# A minibinder for the growth inhibitor PemK

A glutamine on a helix of PemK, a growth inhibitor from Pseudonocardiales, stood out at this target site: three residues of the starting binder hydrogen-bonded to it. The 86-residue minibinder laid its sheet against that helix and a nearby leucine-bearing loop.

Target sequence: MRRGELWRSPSSIRDRVVLLVTSQTLIDQGVTMLYAVEATADDPGPSLLTIPVLVAGQQHWLNIQRGLTRVYRGNLTESYGMAGPAVLEQLDALLRVALDL

Starting binder: HYKYVVKIIKRGGKEIAILGIVASPRRVTILIKAGINFLLLQIRGNETRIWSYADSEEIKKLFEEILEEALKEAKELAKELAEEEQ

All structures and binding changes were computed, and none was checked by measurement. Each variant was made from the template, the best design so far, and mutations always refer to the binder.

## 1. F38K

With F38K, the binder likely ranked far below the template. Phe38, on strand 4, had packed against target Glu89, Gln90 and Ala93. The variant could not be placed reliably, perhaps because a flexible, charged lysine replaces a flat ring poorly.

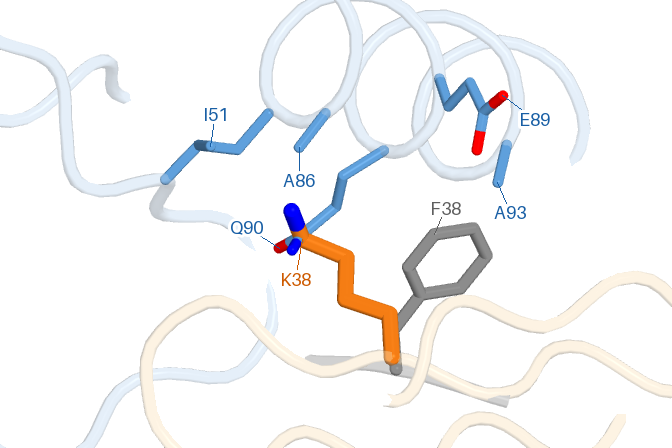
F38K overlaid on the earlier pose near target Glu89, Gln90 and Ala93, with the old side chain gray, the new orange and target residues blue. These views use one predicted model apiece and draw its polar contacts as dashes; the text follows the consensus of the predictions, so the two can differ.

## 2. L31T and K33R

The L31T, K33R variant was predicted to be a much weaker binder than the template. On strand 3, Leu31 had touched target Leu48 and Leu94, while Lys33 hydrogen-bonded to target Gln90 and the Thr50 backbone. No dependable pose emerged. Threonine offers less nonpolar surface, but its share of the loss was unclear.

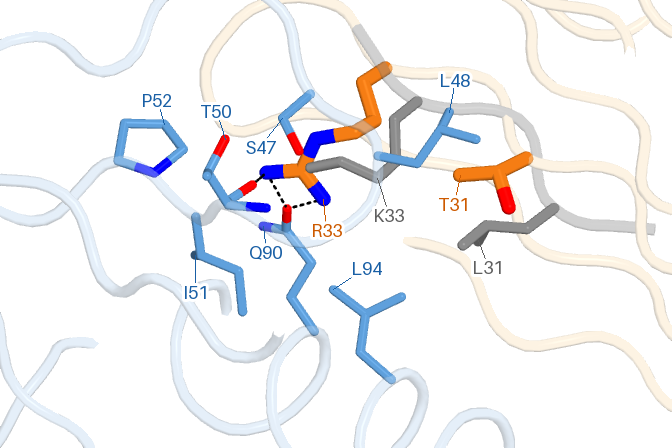
L31T and K33R near target Leu48, Thr50, Gln90 and Leu94.

## 3. L40W

For predicted binding, L40W was strongly detrimental. Leu40, on strand 4, had rested on target Ala93 and Val97. The new arrangement was uncertain, but tryptophan may have been too bulky to lie against this helix.

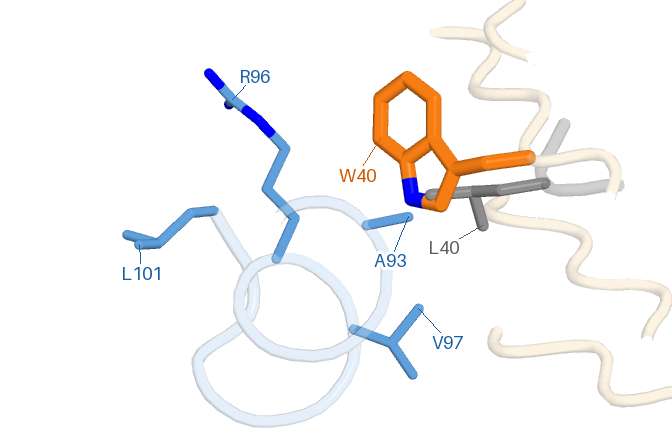
L40W near target Ala93, Arg96 and Val97.

## 4. L40P

With L40P, the binder likely fell far below the template. Its placement was unresolved. Proline lacks leucine's reach toward target Ala93 and Val97 and, having no backbone amide hydrogen, may also have disturbed the sheet.

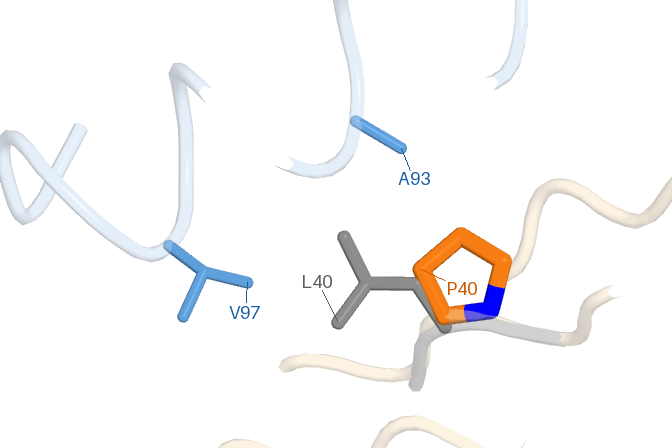
L40P overlaid on the earlier pose beside target Ala93 and Val97.

## 5. G35L and Y53W

The G35L, Y53W variant was modelled as much weaker than the template. The backbone of binder loop residue Gly35 had hydrogen-bonded to target Gln90, and Tyr53, on strand 5, had covered target Ala86. Both mutations added bulk; without a trustworthy pose, neither could be singled out.

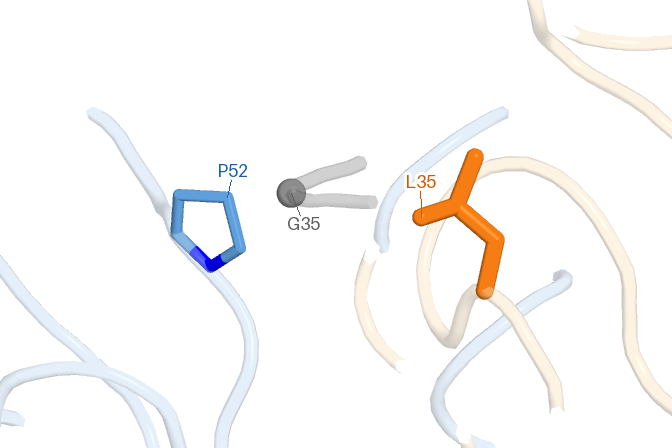
G35L overlaid on the earlier pose beside target Pro52.

## 6. K33R

K33R alone was highly detrimental to computed binding. Binder Lys33 had lain against target Leu48 while bridging Thr50 and Gln90. Arginine kept the charge but gave no clear pose, suggesting that lysine's compact tip mattered.

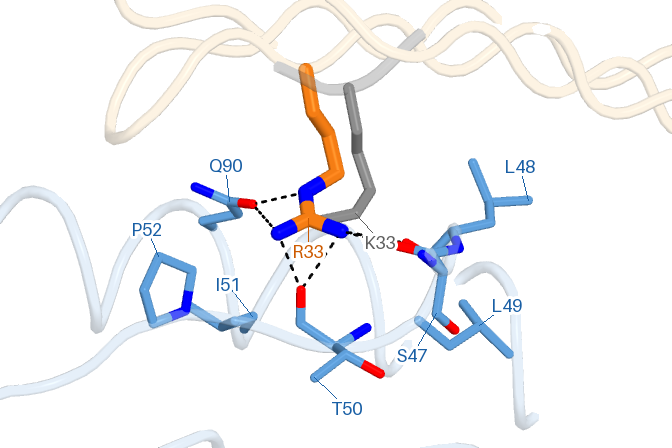
K33R near target Leu48, Thr50 and Gln90.

## 7. F38H and R49I

With F38H and R49I, the binder likely ranked below the template. R49I removed a strand 5 positive charge near target Arg96, while F38H made the ring facing the target helix smaller and more polar. Lost packing may have outweighed any relief of repulsion, although the geometry remained uncertain.

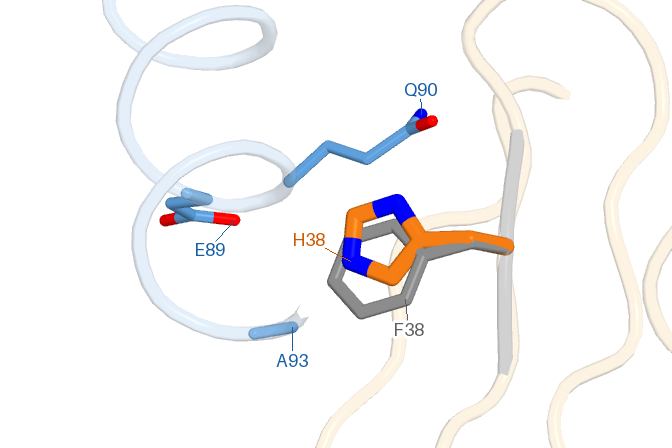
F38H overlaid on the earlier pose near target Glu89, Gln90 and Ala93.

## 8. N37R and W51E

The N37R, W51E variant was expected to bind far more weakly than the template. Binder Asn37 had only grazed target Gln90, whereas Trp51, on strand 5, had packed against target Arg96. Glutamate could in principle pair with arginine but lacks a broad ring, and no reliable complex supported that pairing.

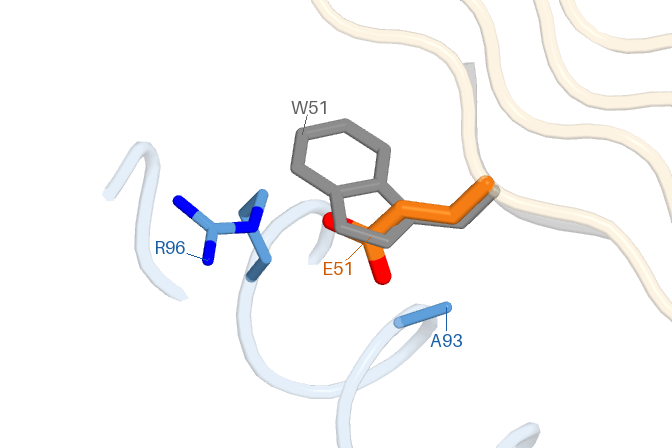
W51E near target Ala93 and Arg96.

## 9. R44M

R44M was detrimental to predicted binding. Arg44, on strand 4, had merely brushed target Leu101, and the variant's position was unsettled, so the contacts did not explain the loss.

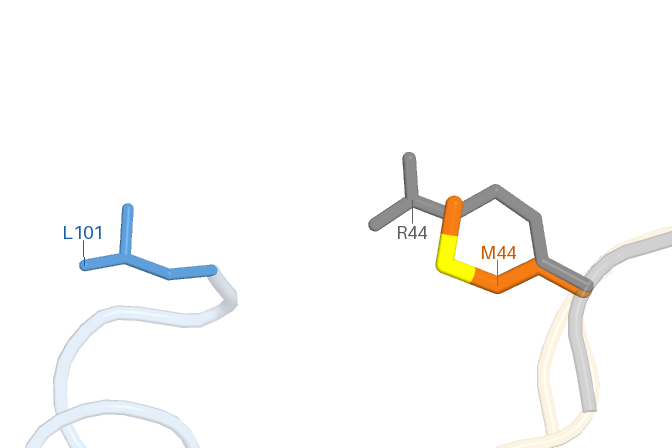
R44M overlaid on the earlier pose beside target Leu101.

## 10. I36L and W51Y

With I36L and W51Y, the binder likely ranked above the template, and both were carried forward. In the binder's loop, Leu36 kept isoleucine's packing against target Pro52, Ala86 and Val87 and its backbone hydrogen bond to Gln90. Binder Tyr51 still lay against target Arg96 and added a hydrogen bond to it, a plausible benefit, though neither mutation was tested alone.

Elsewhere, binder Lys33 gained a hydrogen bond to the target's Leu48 backbone. Target Asp100 gained a salt bridge with binder Arg44 but lost packing and a hydrogen bond with binder Arg27.

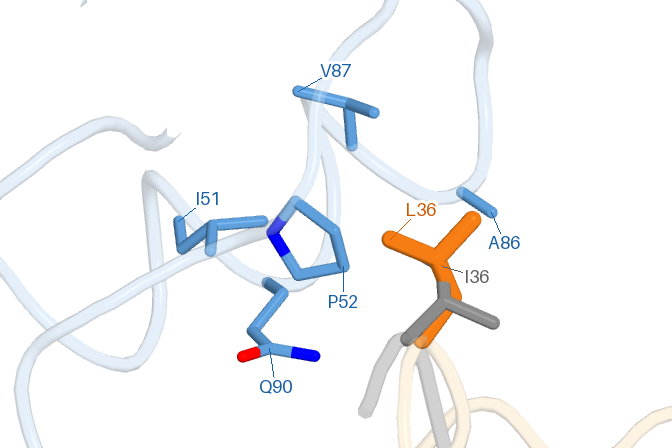
I36L near target Pro52, Ala86, Val87 and Gln90.

## 11. L31I

The L31I variant was predicted to be far weaker than the new template. Binder Ile31 still touched target Leu48 but no longer Leu94, suggesting that branching nearer the backbone fitted poorly. Binder Tyr51 gained contact with target Ala93 but lost its hydrogen bond to Arg96, and binder Arg44 lost one to the target's Leu101 backbone.

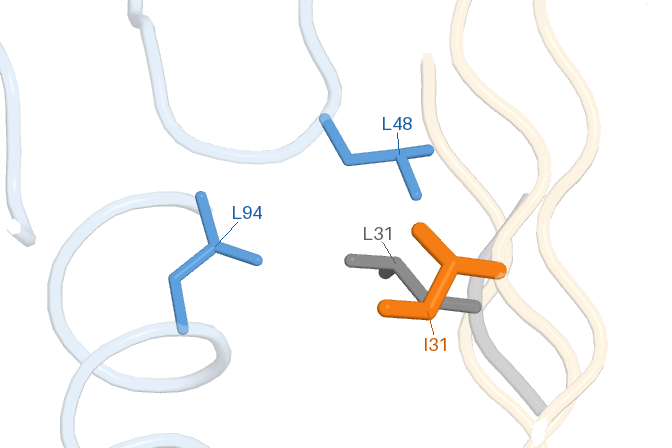
L31I near target Leu48 and Leu94.

## 12. F63Y

For modelled binding, F63Y was beneficial, and it joined the template. Neither ring, on the binder's helix, contacted the target steadily, and binder Lys33 lost its hydrogen bond to target Leu48. The contacts left this gain unexplained.

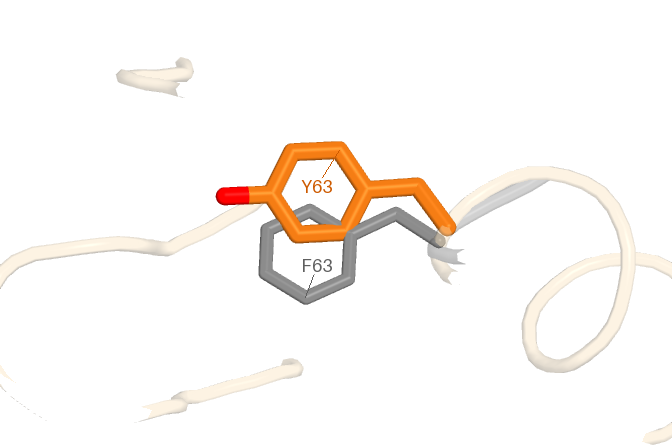
F63Y, with no target residue close enough to draw.

## 13. V6Q and Y53R

With V6Q and Y53R, the binder likely outranked the template, and both were kept. Gln6, on strand 1, packed against target Leu48 as valine had. Binder Arg53 preserved contact with target Ala86 and added a salt bridge to Glu89, while binder Lys33 gained a hydrogen bond to the target's Ser47 backbone. The new charge pair may have helped, but the two mutations were not separated.

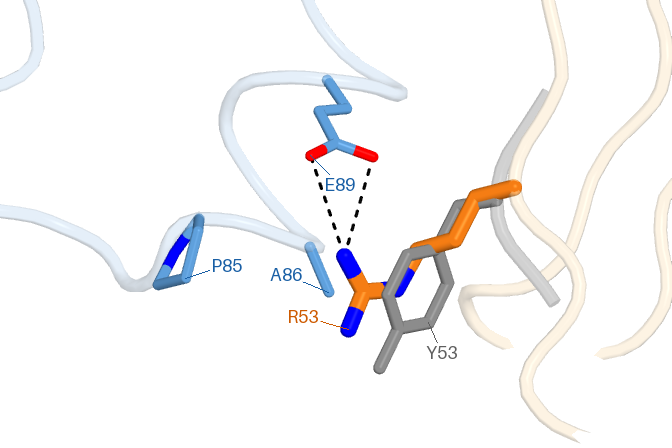
Y53R near target Pro85, Ala86 and Glu89.

## 14. K75E and E83K

The K75E, E83K variant was computed to bind about as well as the template, which stayed unchanged. Both charge reversals lay on the binder's helix, without lasting target contact before or after.

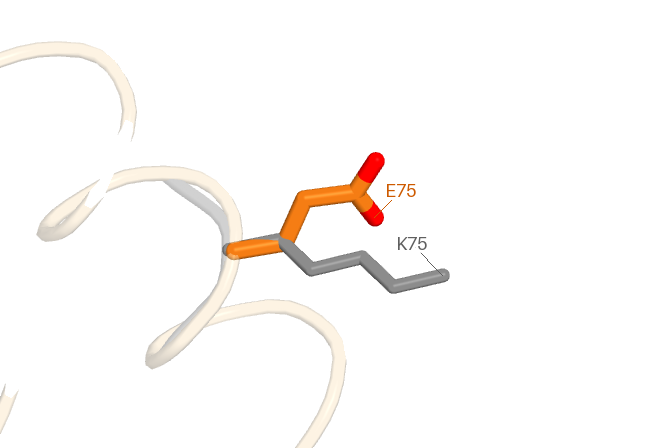
K75E, with no target residue near enough to show.

## 15. N37G and L40M

Together, N37G and L40M were severely detrimental to predicted binding. Binder position 37 still only skimmed target Gln90. Binder Met40 kept contact with target Ala93 and Arg96 but lost Val97. Binder Gln6 also left target Leu48, although binder Arg27 gained contacts with target Leu101. Poorer helix packing or a strand loosened by glycine could have been responsible.

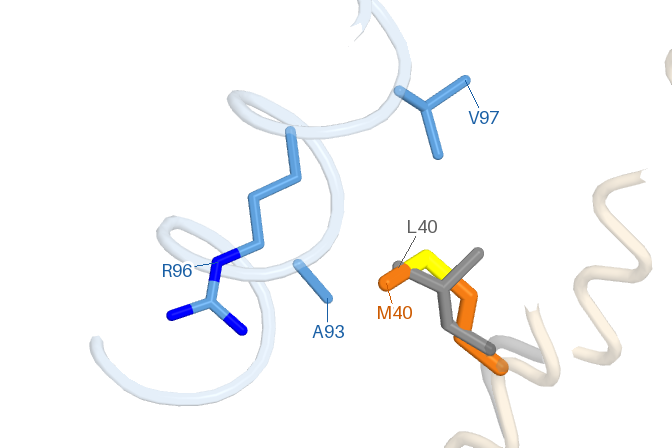
L40M near target Ala93, Arg96 and Val97.

## 16. T29M and K33Y

With T29M and K33Y, the binder likely dropped far below the template. Thr29, on strand 3, had scarcely reached target Val97, but binder Lys33 had hydrogen-bonded to target Gln90 and the backbones of Ser47, Leu48 and Thr50. No convincing pose emerged. Tyrosine probably could not reproduce that network, though methionine may also have contributed.

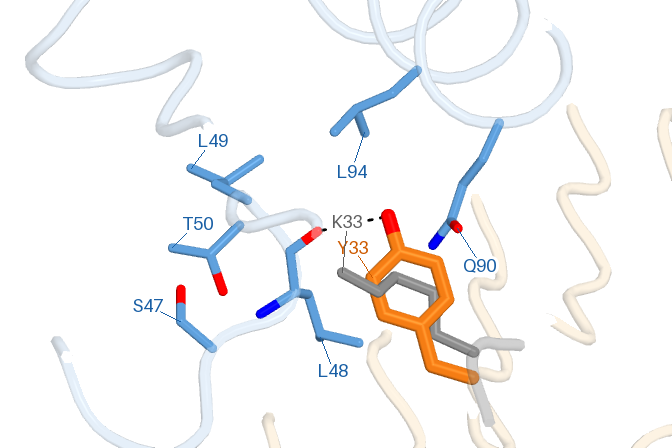
K33Y near target Ser47, Leu48, Thr50 and Gln90.

## 17. Q6R and L36F

The Q6R, L36F variant was modelled as a far weaker binder than the template. Binder Gln6 had met target Leu48, and binder Leu36 had nestled among target Pro52, Ala86 and Val87. Either larger side chain might have crowded its neighbours, but the pose was too uncertain to tell.

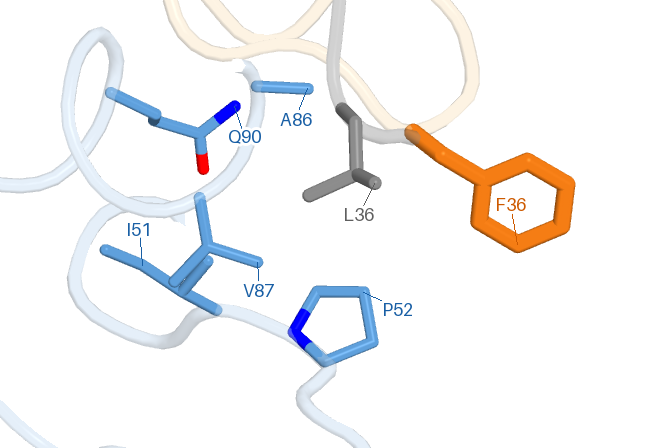
L36F overlaid on the earlier pose near target Pro52, Ala86 and Val87.

## 18. Q6E and L19I

For expected binding, Q6E with L19I was roughly neutral, and neither was kept. Binder Glu6 retained packing against target Leu48, which position 19, on strand 2, still only grazed. Binder Leu40 lost contact with target Arg96, and binder Gln42 lost a hydrogen bond to target Leu101, apparently at little net cost.

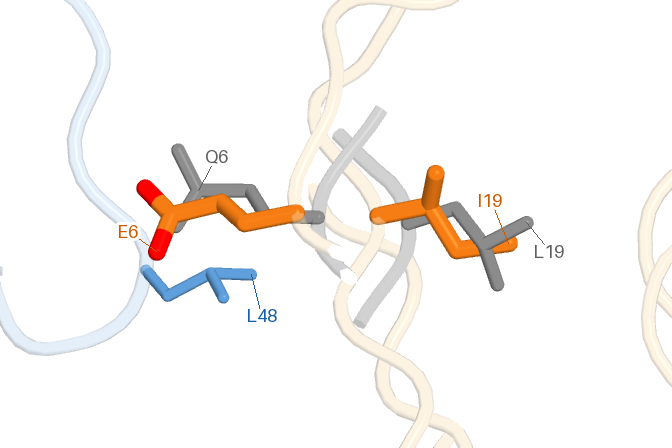
Q6E and L19I beside target Leu48.

## 19. R44L

With R44L, the binder likely ranked alongside the template, which was retained. Binder Leu44 lost arginine's hydrogen bond to the target's Leu101 backbone, but binder Arg27 gained bonds to the backbones of target Asp100 and Leu101, possibly compensating. R44M had fared worse in an earlier template, so either the side chain or its context may have mattered.

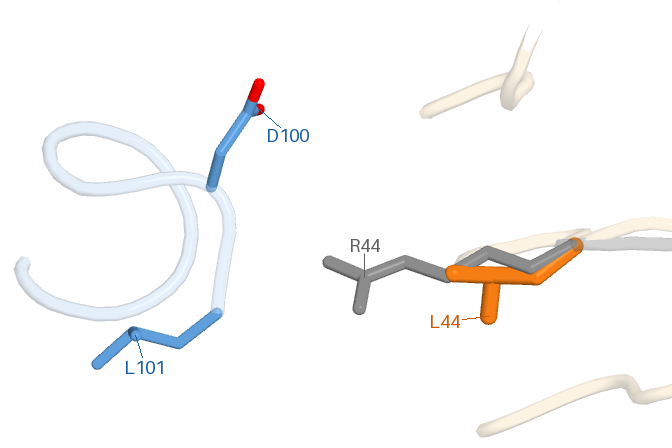
R44L near target Asp100 and Leu101.

## The final design and what PemK wants

The best design came from variant 13. It carried V6Q, I36L, W51Y, Y53R and F63Y, had a confidently modelled interface and was predicted to bind far better than the start.

Final binder: HYKYVQKIIKRGGKEIAILGIVASPRRVTILIKAGLNFLLLQIRGNETRIYSRADSEEIKKLYEEILEEALKEAKELAKELAEEEQ

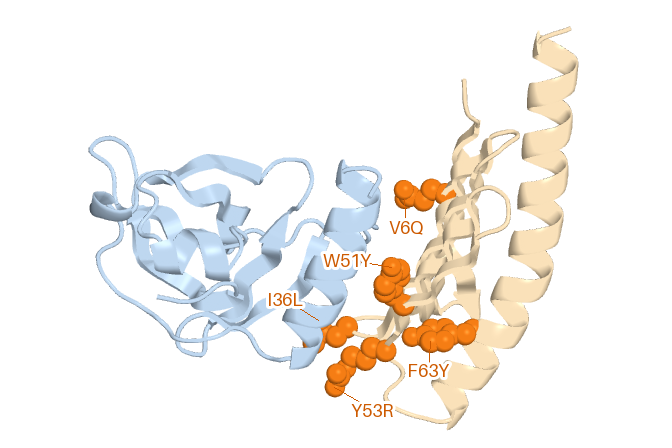
The final complex, with the target pale blue, the binder pale orange and side chains differing from the start as orange spheres.

The predictions favored lysine at binder position 33, linking target Gln90 to the backbone around Leu48, with the backbones of binder Gly35 and Leu36 also holding Gln90. Around these bonds they favored closely fitted nonpolar side chains: binder Leu31 against target Leu48 and Leu94, and binder Phe38 and Leu40 along the target helix. Even the conservative K33R and L31I were costly, as were lysine at 38 and tryptophan or proline at 40.

The favored designs also placed binder Leu36 by target Pro52, binder Tyr51 on target Arg96 and binder Arg53 opposite target Glu89, though each arrived with a second mutation. Binder Tyr63 was preferred for no evident interface reason. Overall, the predictions favored adding polar partners for the target's charged residues while avoiding changes of shape among the central side chains.